Researcher: The target is a ubiquitin-like protein from an unclassified Luteibacter, and the binder is a nanobody. Both chains are numbered sequentially from their first residue.
Target sequence: MQIFINMLSGKQLALEVEPDTTVDEVKSKIADKEGLPTDRQRLLLPGGKGVLEDGKTLSSYGIGLDAKINLDVKRSRES
Starting binder sequence: EVQLVESGGGLVQPGGSLRLSCTTSTSISSIYNIGWYRQAPGKQRELVASINFLGYINYADSMKGRFTISRDNARNTVFLEMNNLTTEDTAVYYCNALVELRGEPAKQYWGQGTQVTVSS

This is the structural model for those sequences.
Amino acid sequence: MQIFINMLSGKQLALEVEPDTTVDEVKSKIADKEGLPTDRQRLLLPGGKGVLEDGKTLSSYGIGLDAKINLDVKRSRES
Amino acid sequence: EVQLVESGGGLVQPGGSLRLSCTTSTSISSIYNIGWYRQAPGKQRELVASINFLGYINYADSMKGRFTISRDNARNTVFLEMNNLTTEDTAVYYCNALVELRGEPAKQYWGQGTQVTVSS
């Protein structure tokens, strides 16, 4: 299934994932496509409803087909 | 097996309204995400609106403000209220649910679709 990552630049990244894909796997896919290290990535549900945690599945957050996920870039001293 | 049955499609004039229903064969407690997708002839399928088990609603930007998704848990039914319809809304509308059945990973299920035609 496809999901969309909204980047701060305004760019939208399409990713191919499965419901049992984990958050850290999504971060790895973003790193492969965009070169942003996984430890600099923070993924958020729209509307500021919380940070997605590594090791949790997309389905555990109710993330379905064509969902939108916001990407925030951690500042260096936050890592 | 999970079954999704759409209803409420039909012919409507521009500016008109329709309410689509999607009834599921499974308890709402098994549904992680459920929503409406549409496909017009010669176009890719697109999200219209979805609602997840946490209450998060996702609308496609072009449908925001015209379409409303809602859920009746007692009836295992999800609704799409479509207002101010235009000819560009003509498509087959599909229900899709992400469901976790006992002992299986969560899986997507599709309905057969219901036709919506907006024409004068």
């Amino acid at each position: 299934m496809q999901i969309f990552i909204n980047m701060l630049s305004g760019k939208q990244l399409a990713l191919e994932v499965e419901p049992d894909t984990t958050v850290d796997e999504v971060k790895s896919k973003i790193a492969d496509k965009e070169g942003l290290p996984t430890d600099r990535q923070r993924l958020l549900l729209p509307g500021g409803k919380g940070v997605l945690e590594d090791g949790k599945t997309l389905s555990s957050y109710g993330i379905g087909l064509d969902a939108k996920i916001n990407l925030d870039v951690k500042r260096s001293r936050e890592s | 097996e999970v079954q999704l049955v759409e209803s409420g499609g039909g012919l409507v004039q521009p500016g008109g309204s329709l309410r689509l229903s999607c009834t599921t064969s499974t308890s709402i407690s098994s549904i992680y995400n459920i929503g409406w997708y549409r496909q017009a002839p010669g176009k890719q399928r697109e999200l219209v609106a979805s609602i997840n088990f946490l209450g998060y609603i996702n609308y496609a930007d072009s449908m925001k403000g015209r379409f409303t998704i809602s859920r009746d848990n007692a009836r295992n039914t999800v609704f799409l209220e479509m207002n101010n319809l235009t000819t560009e809304d003509t498509a087959v509308y599909y229900c899709n649910a992400l469901v976790e059945l006992r002992g299986e990973p969560a899986k997507q299920y599709w309905g057969q679709g219901t036709q919506v035609t907006v024409s004068s």

Modeller: Every effect on binding here is computed, not measured: it reflects how a structure prediction model scored the interface, and the structures are models too.

Researcher: First, N33→K in CDR1 with L54→Q and Y56→G in CDR2. Does this variant show enhanced affinity over the best design so far, which is the start itself?

Modeller: No, diminished, according to the prediction, so the start stays. In it, the binder's N33 hydrogen-bonds to the backbone of the target's G62 and packs against G64, L54 packs against Y61, and Y56 covers L45 and K49 while bonding to K49's backbone. The variant has no reliably placed interface. A likely factor is lost side-chain surface, since glycine has none to offer at 56, but the three swaps can't be separated.

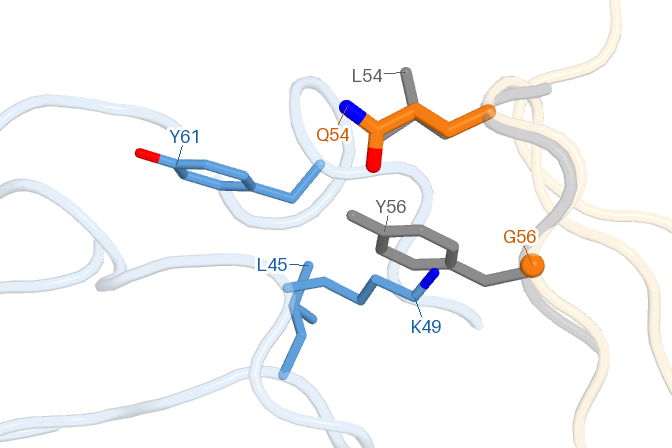
L54→Q and Y56→G, new side chains in orange over the old in gray, with the target's L45, K49 and Y61 in blue. In every panel, a dashed line is a polar contact in that particular model; the text goes by what most predictions agree on, which may be fewer bonds.

Researcher: Now F53→N and Y56→E in CDR2, plus Q108→Y in CDR3. Tell me whether this variant gains or loses affinity for the target.

Modeller: It is predicted to lose affinity, and the start is still the best design so far. F53 packs across the target's S60, Y61 and G62, Y56 sits on L45 and K49, and Q108 rests on M1. None of the three replacements is placed with confidence. Asparagine is smaller and more polar than phenylalanine, which probably suits that packing role poorly, though the loss belongs to the trio.

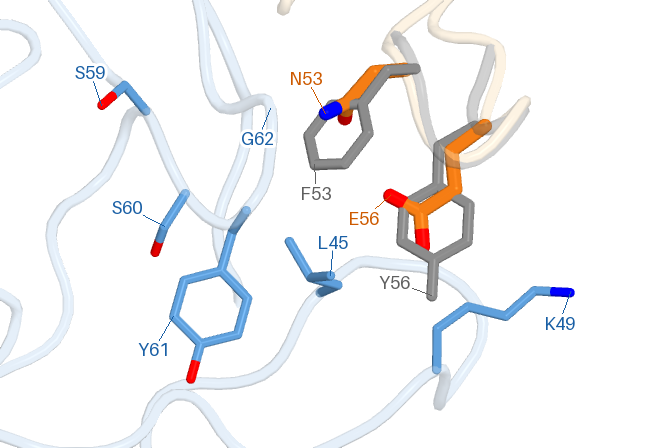
F53→N and Y56→E beside the target's L45, K49, S59, S60, Y61 and G62.

Researcher: Next is Y59→W, also in CDR2. What consequence does it have for the binding of the binder to the target?

Modeller: Binding is expected to become stronger, so W59 is carried forward. Y59 only grazes the target's K68, whereas W59 hydrogen-bonds to K68 through its own backbone. Nearby, the binder's N58 also gains a hydrogen bond to K68, while Y56 gives up its contacts with K49. The gain may come from better engagement of K68 rather than from the tryptophan ring itself.

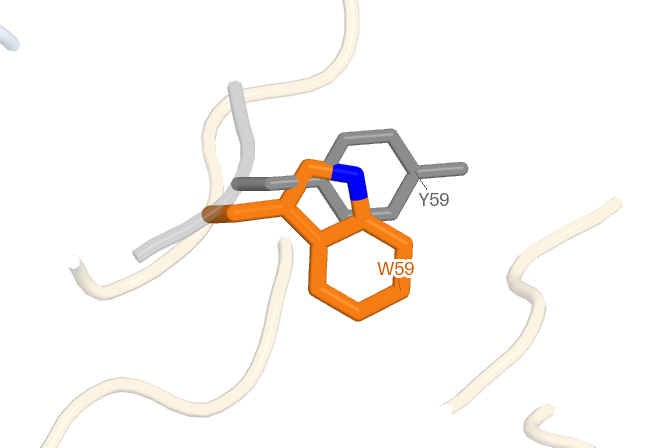
Y59→W, with no target residue close enough to be drawn.

Researcher: On that design, N33→F in CDR1. Does the variant show enhanced affinity over the best design so far?

Modeller: No, the model calls it diminished, and N33 stays. N33 bonds to G62's backbone and packs on G64; F33 isn't confidently positioned against either. Phenylalanine's side chain can't replace that hydrogen bond, which may be part of the cost in this setting.

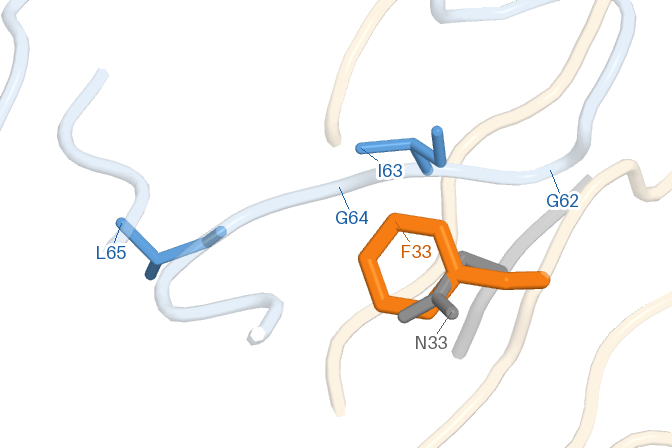
N33→F near the target's G62, I63, G64 and L65.

Researcher: E100→Q, in CDR3. Tell me whether this variant gains or loses affinity for the target.

Modeller: Neither; predicted affinity is about unchanged, and E100 is kept. Neither side chain has a steady contact with the target, so removing the negative charge probably matters little. The framework residue L47 does lose its packing on the target's D66, with no clear effect on the ranking.

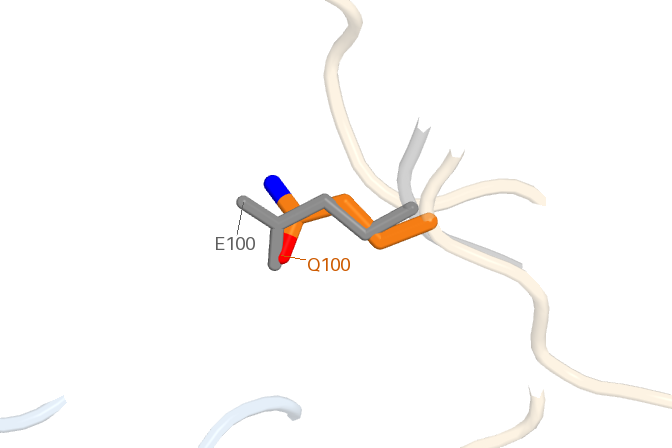
E100→Q, with no target residue near enough to be drawn.

Researcher: Then Y56→H and N58→K in CDR2, with Q108→N in CDR3. What consequence do they have for the binding of the binder to the target?

Modeller: Binding is predicted to become much weaker, so none is kept. In the best design so far, Y56 packs on the target's P46, N58 hydrogen-bonds to K68 and to D66's backbone, and Q108 packs on M1. The variant's contacts can't be trusted. K58 would put a positive charge near the target's positively charged K68, a plausible source of repulsion, but its share of the loss is unknown.

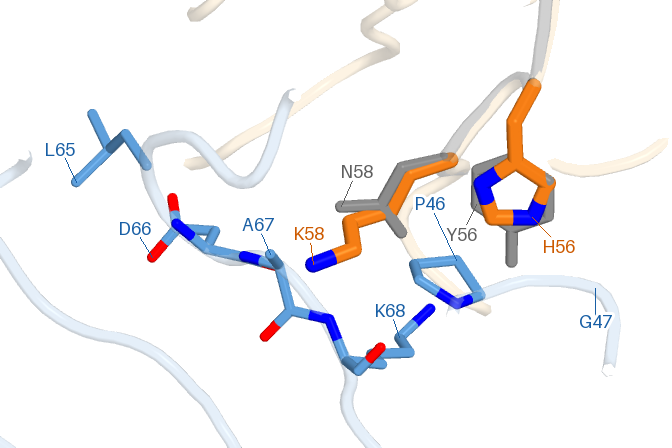
Y56→H and N58→K near the target's P46, G47, L65, D66, A67 and K68.

Researcher: Y56→M in CDR2 together with L98→D in CDR3. Does this variant show enhanced affinity over the best design so far?

Modeller: No, strongly diminished by the model's reckoning, and both original residues remain. Y56 packs on P46, and L98 packs on the target's P19 and S59. No dependable interface is predicted with the swaps in place. A charged aspartate is a poor substitute for leucine against a proline, which may contribute. Methionine at 56 can't be judged from this pair.

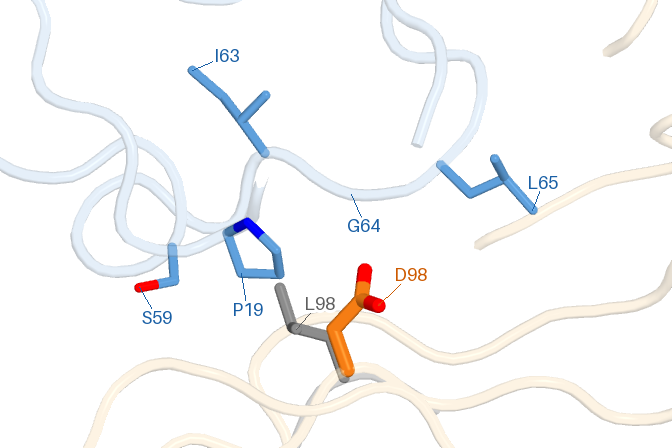
L98→D facing the target's P19, S59, I63, G64 and L65.

Researcher: Y32→H in CDR1 and N52→V in CDR2. Tell me whether this variant gains or loses affinity for the target.

Modeller: It loses affinity in the prediction, and the best design so far is unchanged. Y32 packs on the target's S59 and N52 on G62, but neither replacement settles into a confident position. Valine gives up asparagine's polar group, and histidine changes the ring at 32. The contacts don't show which swap matters more.

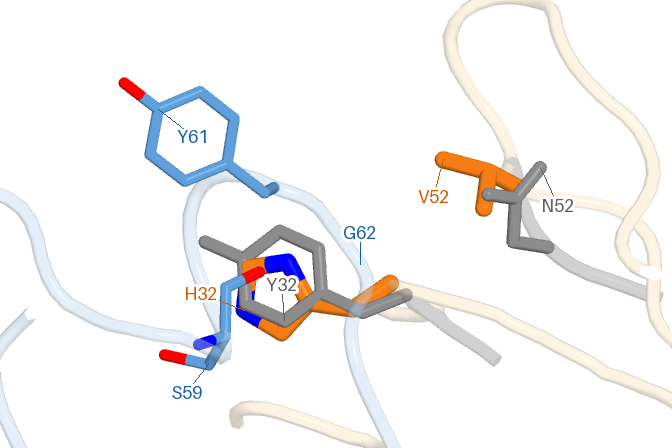
Y32→H and N52→V near the target's S59, Y61 and G62.

Researcher: Three swaps again: Y32→L and N33→F in CDR1, with Y56→I in CDR2. What consequence do they have for the binding of the binder to the target?

Modeller: Binding is modelled as much stronger, and all three are carried forward. L32 keeps the packing on the target's S59. F33 trades N33's hydrogen bond for packing on G64 and L65, and I56 reaches L45, P46 and K49, where Y56 touched only P46. The binder's N52 also picks up a hydrogen bond to G62's backbone. Broader nonpolar packing is a reasonable explanation. F33 fell short on its own earlier, so its value seems to depend on its companions.

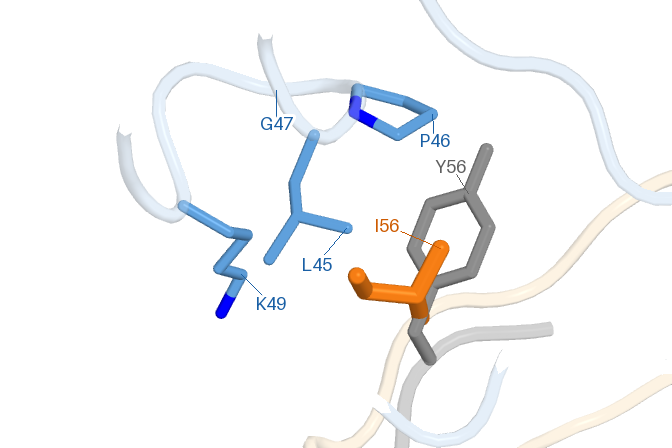
Y56→I against the target's L45, P46, G47 and K49.

Researcher: On this new design, V99→A in CDR3. Does the variant show enhanced affinity over the best design so far?

Modeller: No, comparable, as far as the prediction can tell, so V99 stays. Neither valine nor alanine holds a steady contact with the target, which fits the small effect of trimming the side chain.

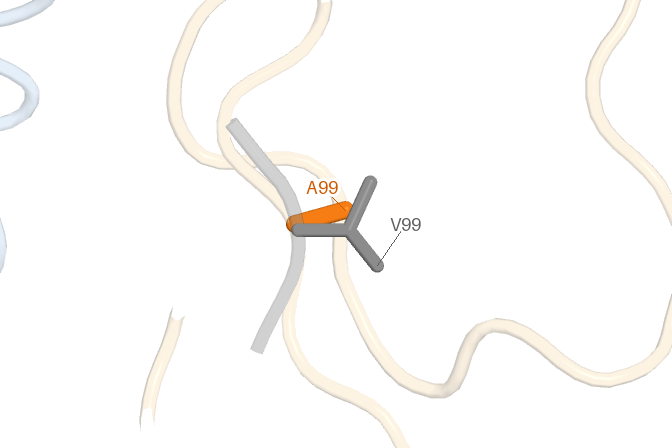
V99→A, with no target residue close enough to be drawn.

Researcher: Now W59→Y, restoring the starting residue in CDR2, with E100→Q in CDR3. Tell me whether this variant gains or loses affinity for the target.

Modeller: It gains affinity, by the model's estimate, and both swaps are carried forward. The contacts don't readily explain it: W59's backbone hydrogen bond to K68 goes, and N58 loses its bond to D66's backbone. F33 does add packing on the target's G62. E100→Q made little difference earlier, which hints that position 59 matters more here, but that test preceded the changes at 32, 33 and 56. The preference at 59 may depend on those neighbours.

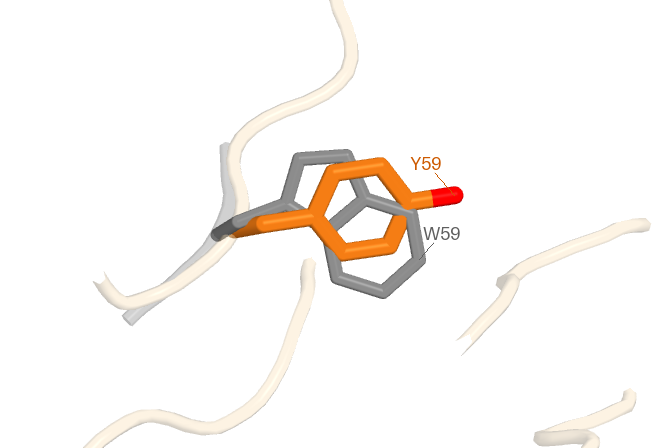
W59→Y, with no target residue within drawing distance.

Researcher: N58→T, in CDR2. What consequence does it have for the binding of the binder to the target?

Modeller: Essentially none; predicted binding is about the same, and N58 is retained. N58 hydrogen-bonds to the target's K68 and packs on it. T58 gives up both contacts but packs on P46 instead, so one interaction may roughly offset the other.

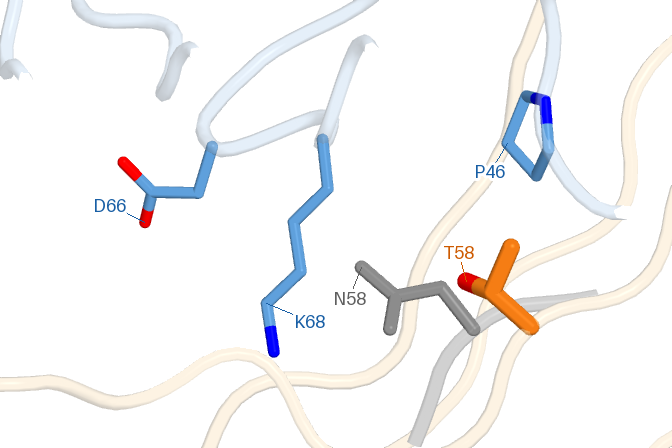
N58→T near the target's P46, D66 and K68.

Researcher: F33→Y in CDR1 with A106→L in CDR3. Does this variant show enhanced affinity over the best design so far?

Modeller: No, it is predicted to be far weaker, and F33 and A106 stay. F33 packs on the target's G62 and G64, while A106 only brushes P19 and S59. The variant lacks a confident arrangement. Tyrosine adds a polar hydroxyl to the ring and leucine is bulkier than alanine; either might disturb the fit, and the pair can't tell us which.

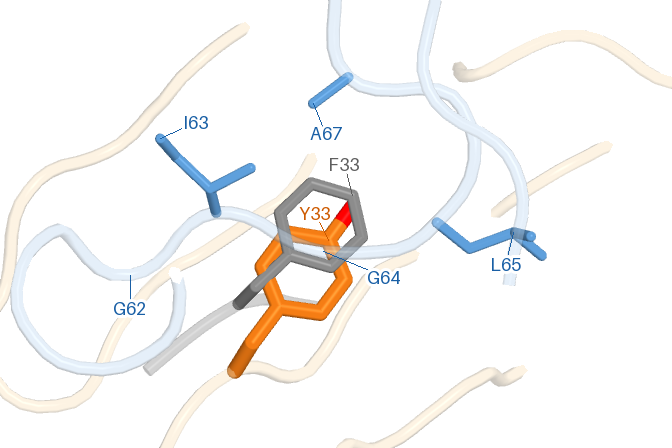
F33→Y beside the target's G62, I63, G64, L65 and A67.

Researcher: A single swap in CDR3, N96→S. Tell me whether this variant gains or loses affinity for the target.

Modeller: It loses a great deal of affinity in the prediction, so N96 stays. That is striking for a residue that makes only marginal contact with the target's L65. With S96, other binder residues lose packing: I56 on K49, N58 on K68 and L98 on S59. The smaller serine may support the surrounding binder less well, though the contacts don't prove it.

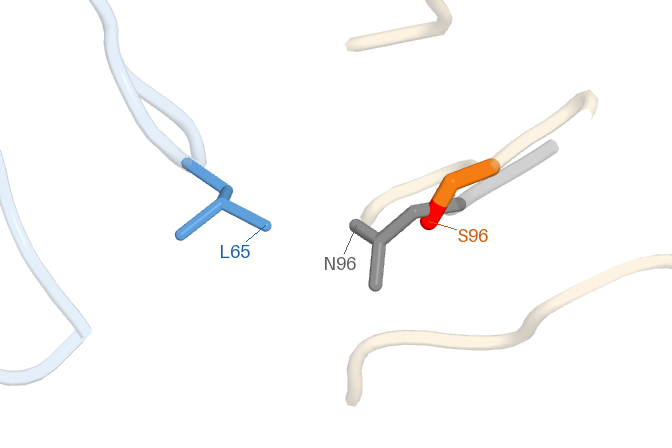
N96→S near the target's L65.

Researcher: L54→Y and Y59→P, both in CDR2. What consequence do they have for the binding of the binder to the target?

Modeller: Binding is expected to be much weaker, and neither swap is kept. Yet Y54 still packs on the target's Y61, as L54 does, and P59 still lies at the edge of K68. The listed contacts therefore don't account for the drop. Proline restricts the backbone, so it could disturb the loop, but tyrosine at 54 isn't cleared either.

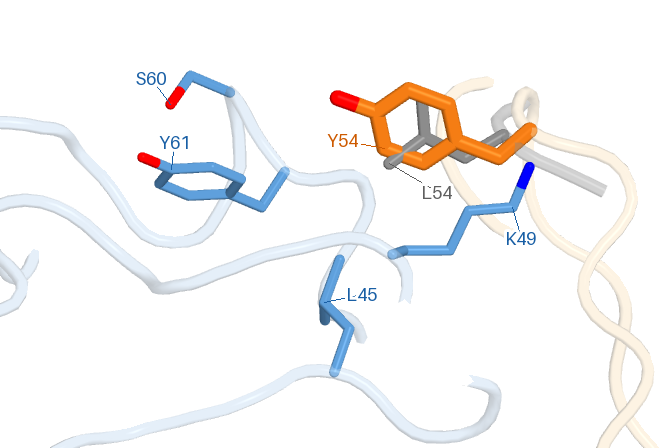
L54→Y near the target's L45, K49, S60 and Y61.

Researcher: F33→N in CDR1 and I56→Y in CDR2, both returning to starting residues, plus Q108→D in CDR3. Does this variant show enhanced affinity over the best design so far?

Modeller: No, greatly diminished, the model suggests, and the best design so far holds. F33 packs on the target's G62 and G64, I56 on L45, P46 and K49, and Q108 on M1. None of the replacements is confidently docked. Losing nonpolar surface at 33 and 56 probably hurts, while the new charge at 108 leaves the shares unresolved.

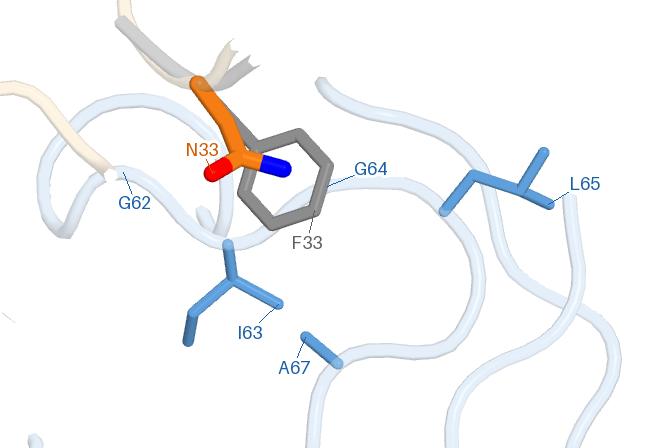
F33→N near the target's G62, I63, G64, L65 and A67.

Researcher: Last, N52→F, L54→G and N58→Y, all in CDR2. Tell me whether this variant gains or loses affinity for the target.

Modeller: It is predicted to lose affinity heavily, and all three original residues stay. N52 hydrogen-bonds to the backbones of the target's Y61 and G62, L54 packs on Y61, and N58 engages K68. The variant offers no trustworthy replacement for these contacts. Phenylalanine can't make N52's side-chain hydrogen bonds, and glycine removes L54's side chain, so both are plausible contributors.

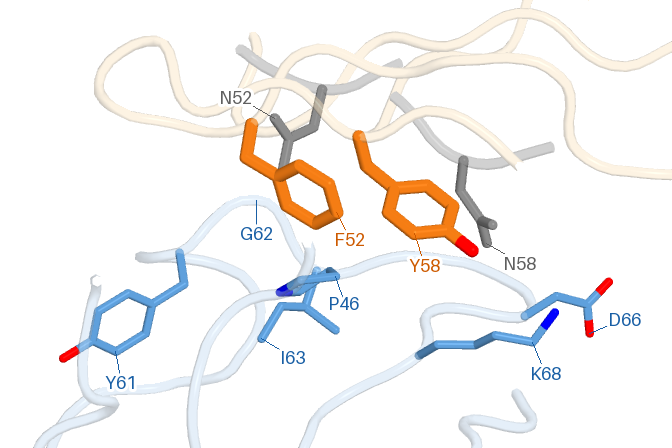
N52→F and N58→Y near the target's P46, Y61, G62, I63, D66 and K68.

Researcher: Which design finishes as the best, and how does it differ from the start?

Modeller: It is the variant that combined W59→Y with E100→Q. Relative to the start it carries Y32→L, N33→F, Y56→I and E100→Q, with tyrosine back at 59. It is predicted to bind far more strongly than the start, with a confident interface.
Final binder sequence: EVQLVESGGGLVQPGGSLRLSCTTSTSISSILFIGWYRQAPGKQRELVASINFLGIINYADSMKGRFTISRDNARNTVFLEMNNLTTEDTAVYYCNALVQLRGEPAKQYWGQGTQVTVSS

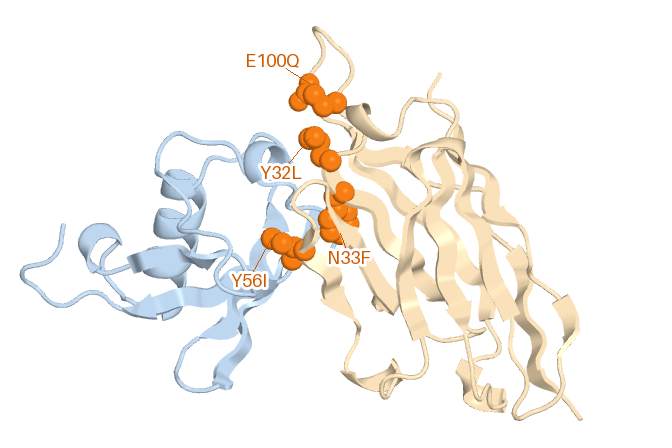
The whole final complex, target in pale blue and binder in pale orange, with side chains that differ from the start as orange spheres.

Researcher: What does this target want from a binder?

Modeller: The predictions favor a nonpolar surface with a few well-placed polar groups. At 56, isoleucine covers the target's L45, P46 and K49; glycine, glutamate, histidine, methionine and a return to tyrosine all appear in losing variants, though always with other swaps. At 33, phenylalanine suits G62 and G64 when L32 and I56 accompany it, but not when it was tried without them. L32 packs on S59.

Researcher: And the rest of the interface?

Modeller: Keep F53 across S60, Y61 and G62, L54 on Y61, L98 on P19 and S59, and Q108 on M1. Their replacements all came in losing groups, so the case for each is suggestive. N52 is best left as a hydrogen-bonding asparagine; valine and phenylalanine both sat in weaker variants. At 58, asparagine and threonine look interchangeable, while lysine and tyrosine remain doubtful. Position 59 depends on context: tryptophan helped early, tyrosine fits the final design, and proline is a risk. The framework's Y37, L47 and W110 also touch the target, but were never varied.

Researcher: What should be avoided?

Modeller: Be wary of putting charge or extra polarity into the nonpolar contacts, or of stripping side chains from them, bearing in mind that those losses came from combined swaps. Leave N96 alone: its change to serine is the clearest single-swap loss, despite little direct contact. V99 and E100 look tolerant of the small changes tried, so they offer freedom more than affinity.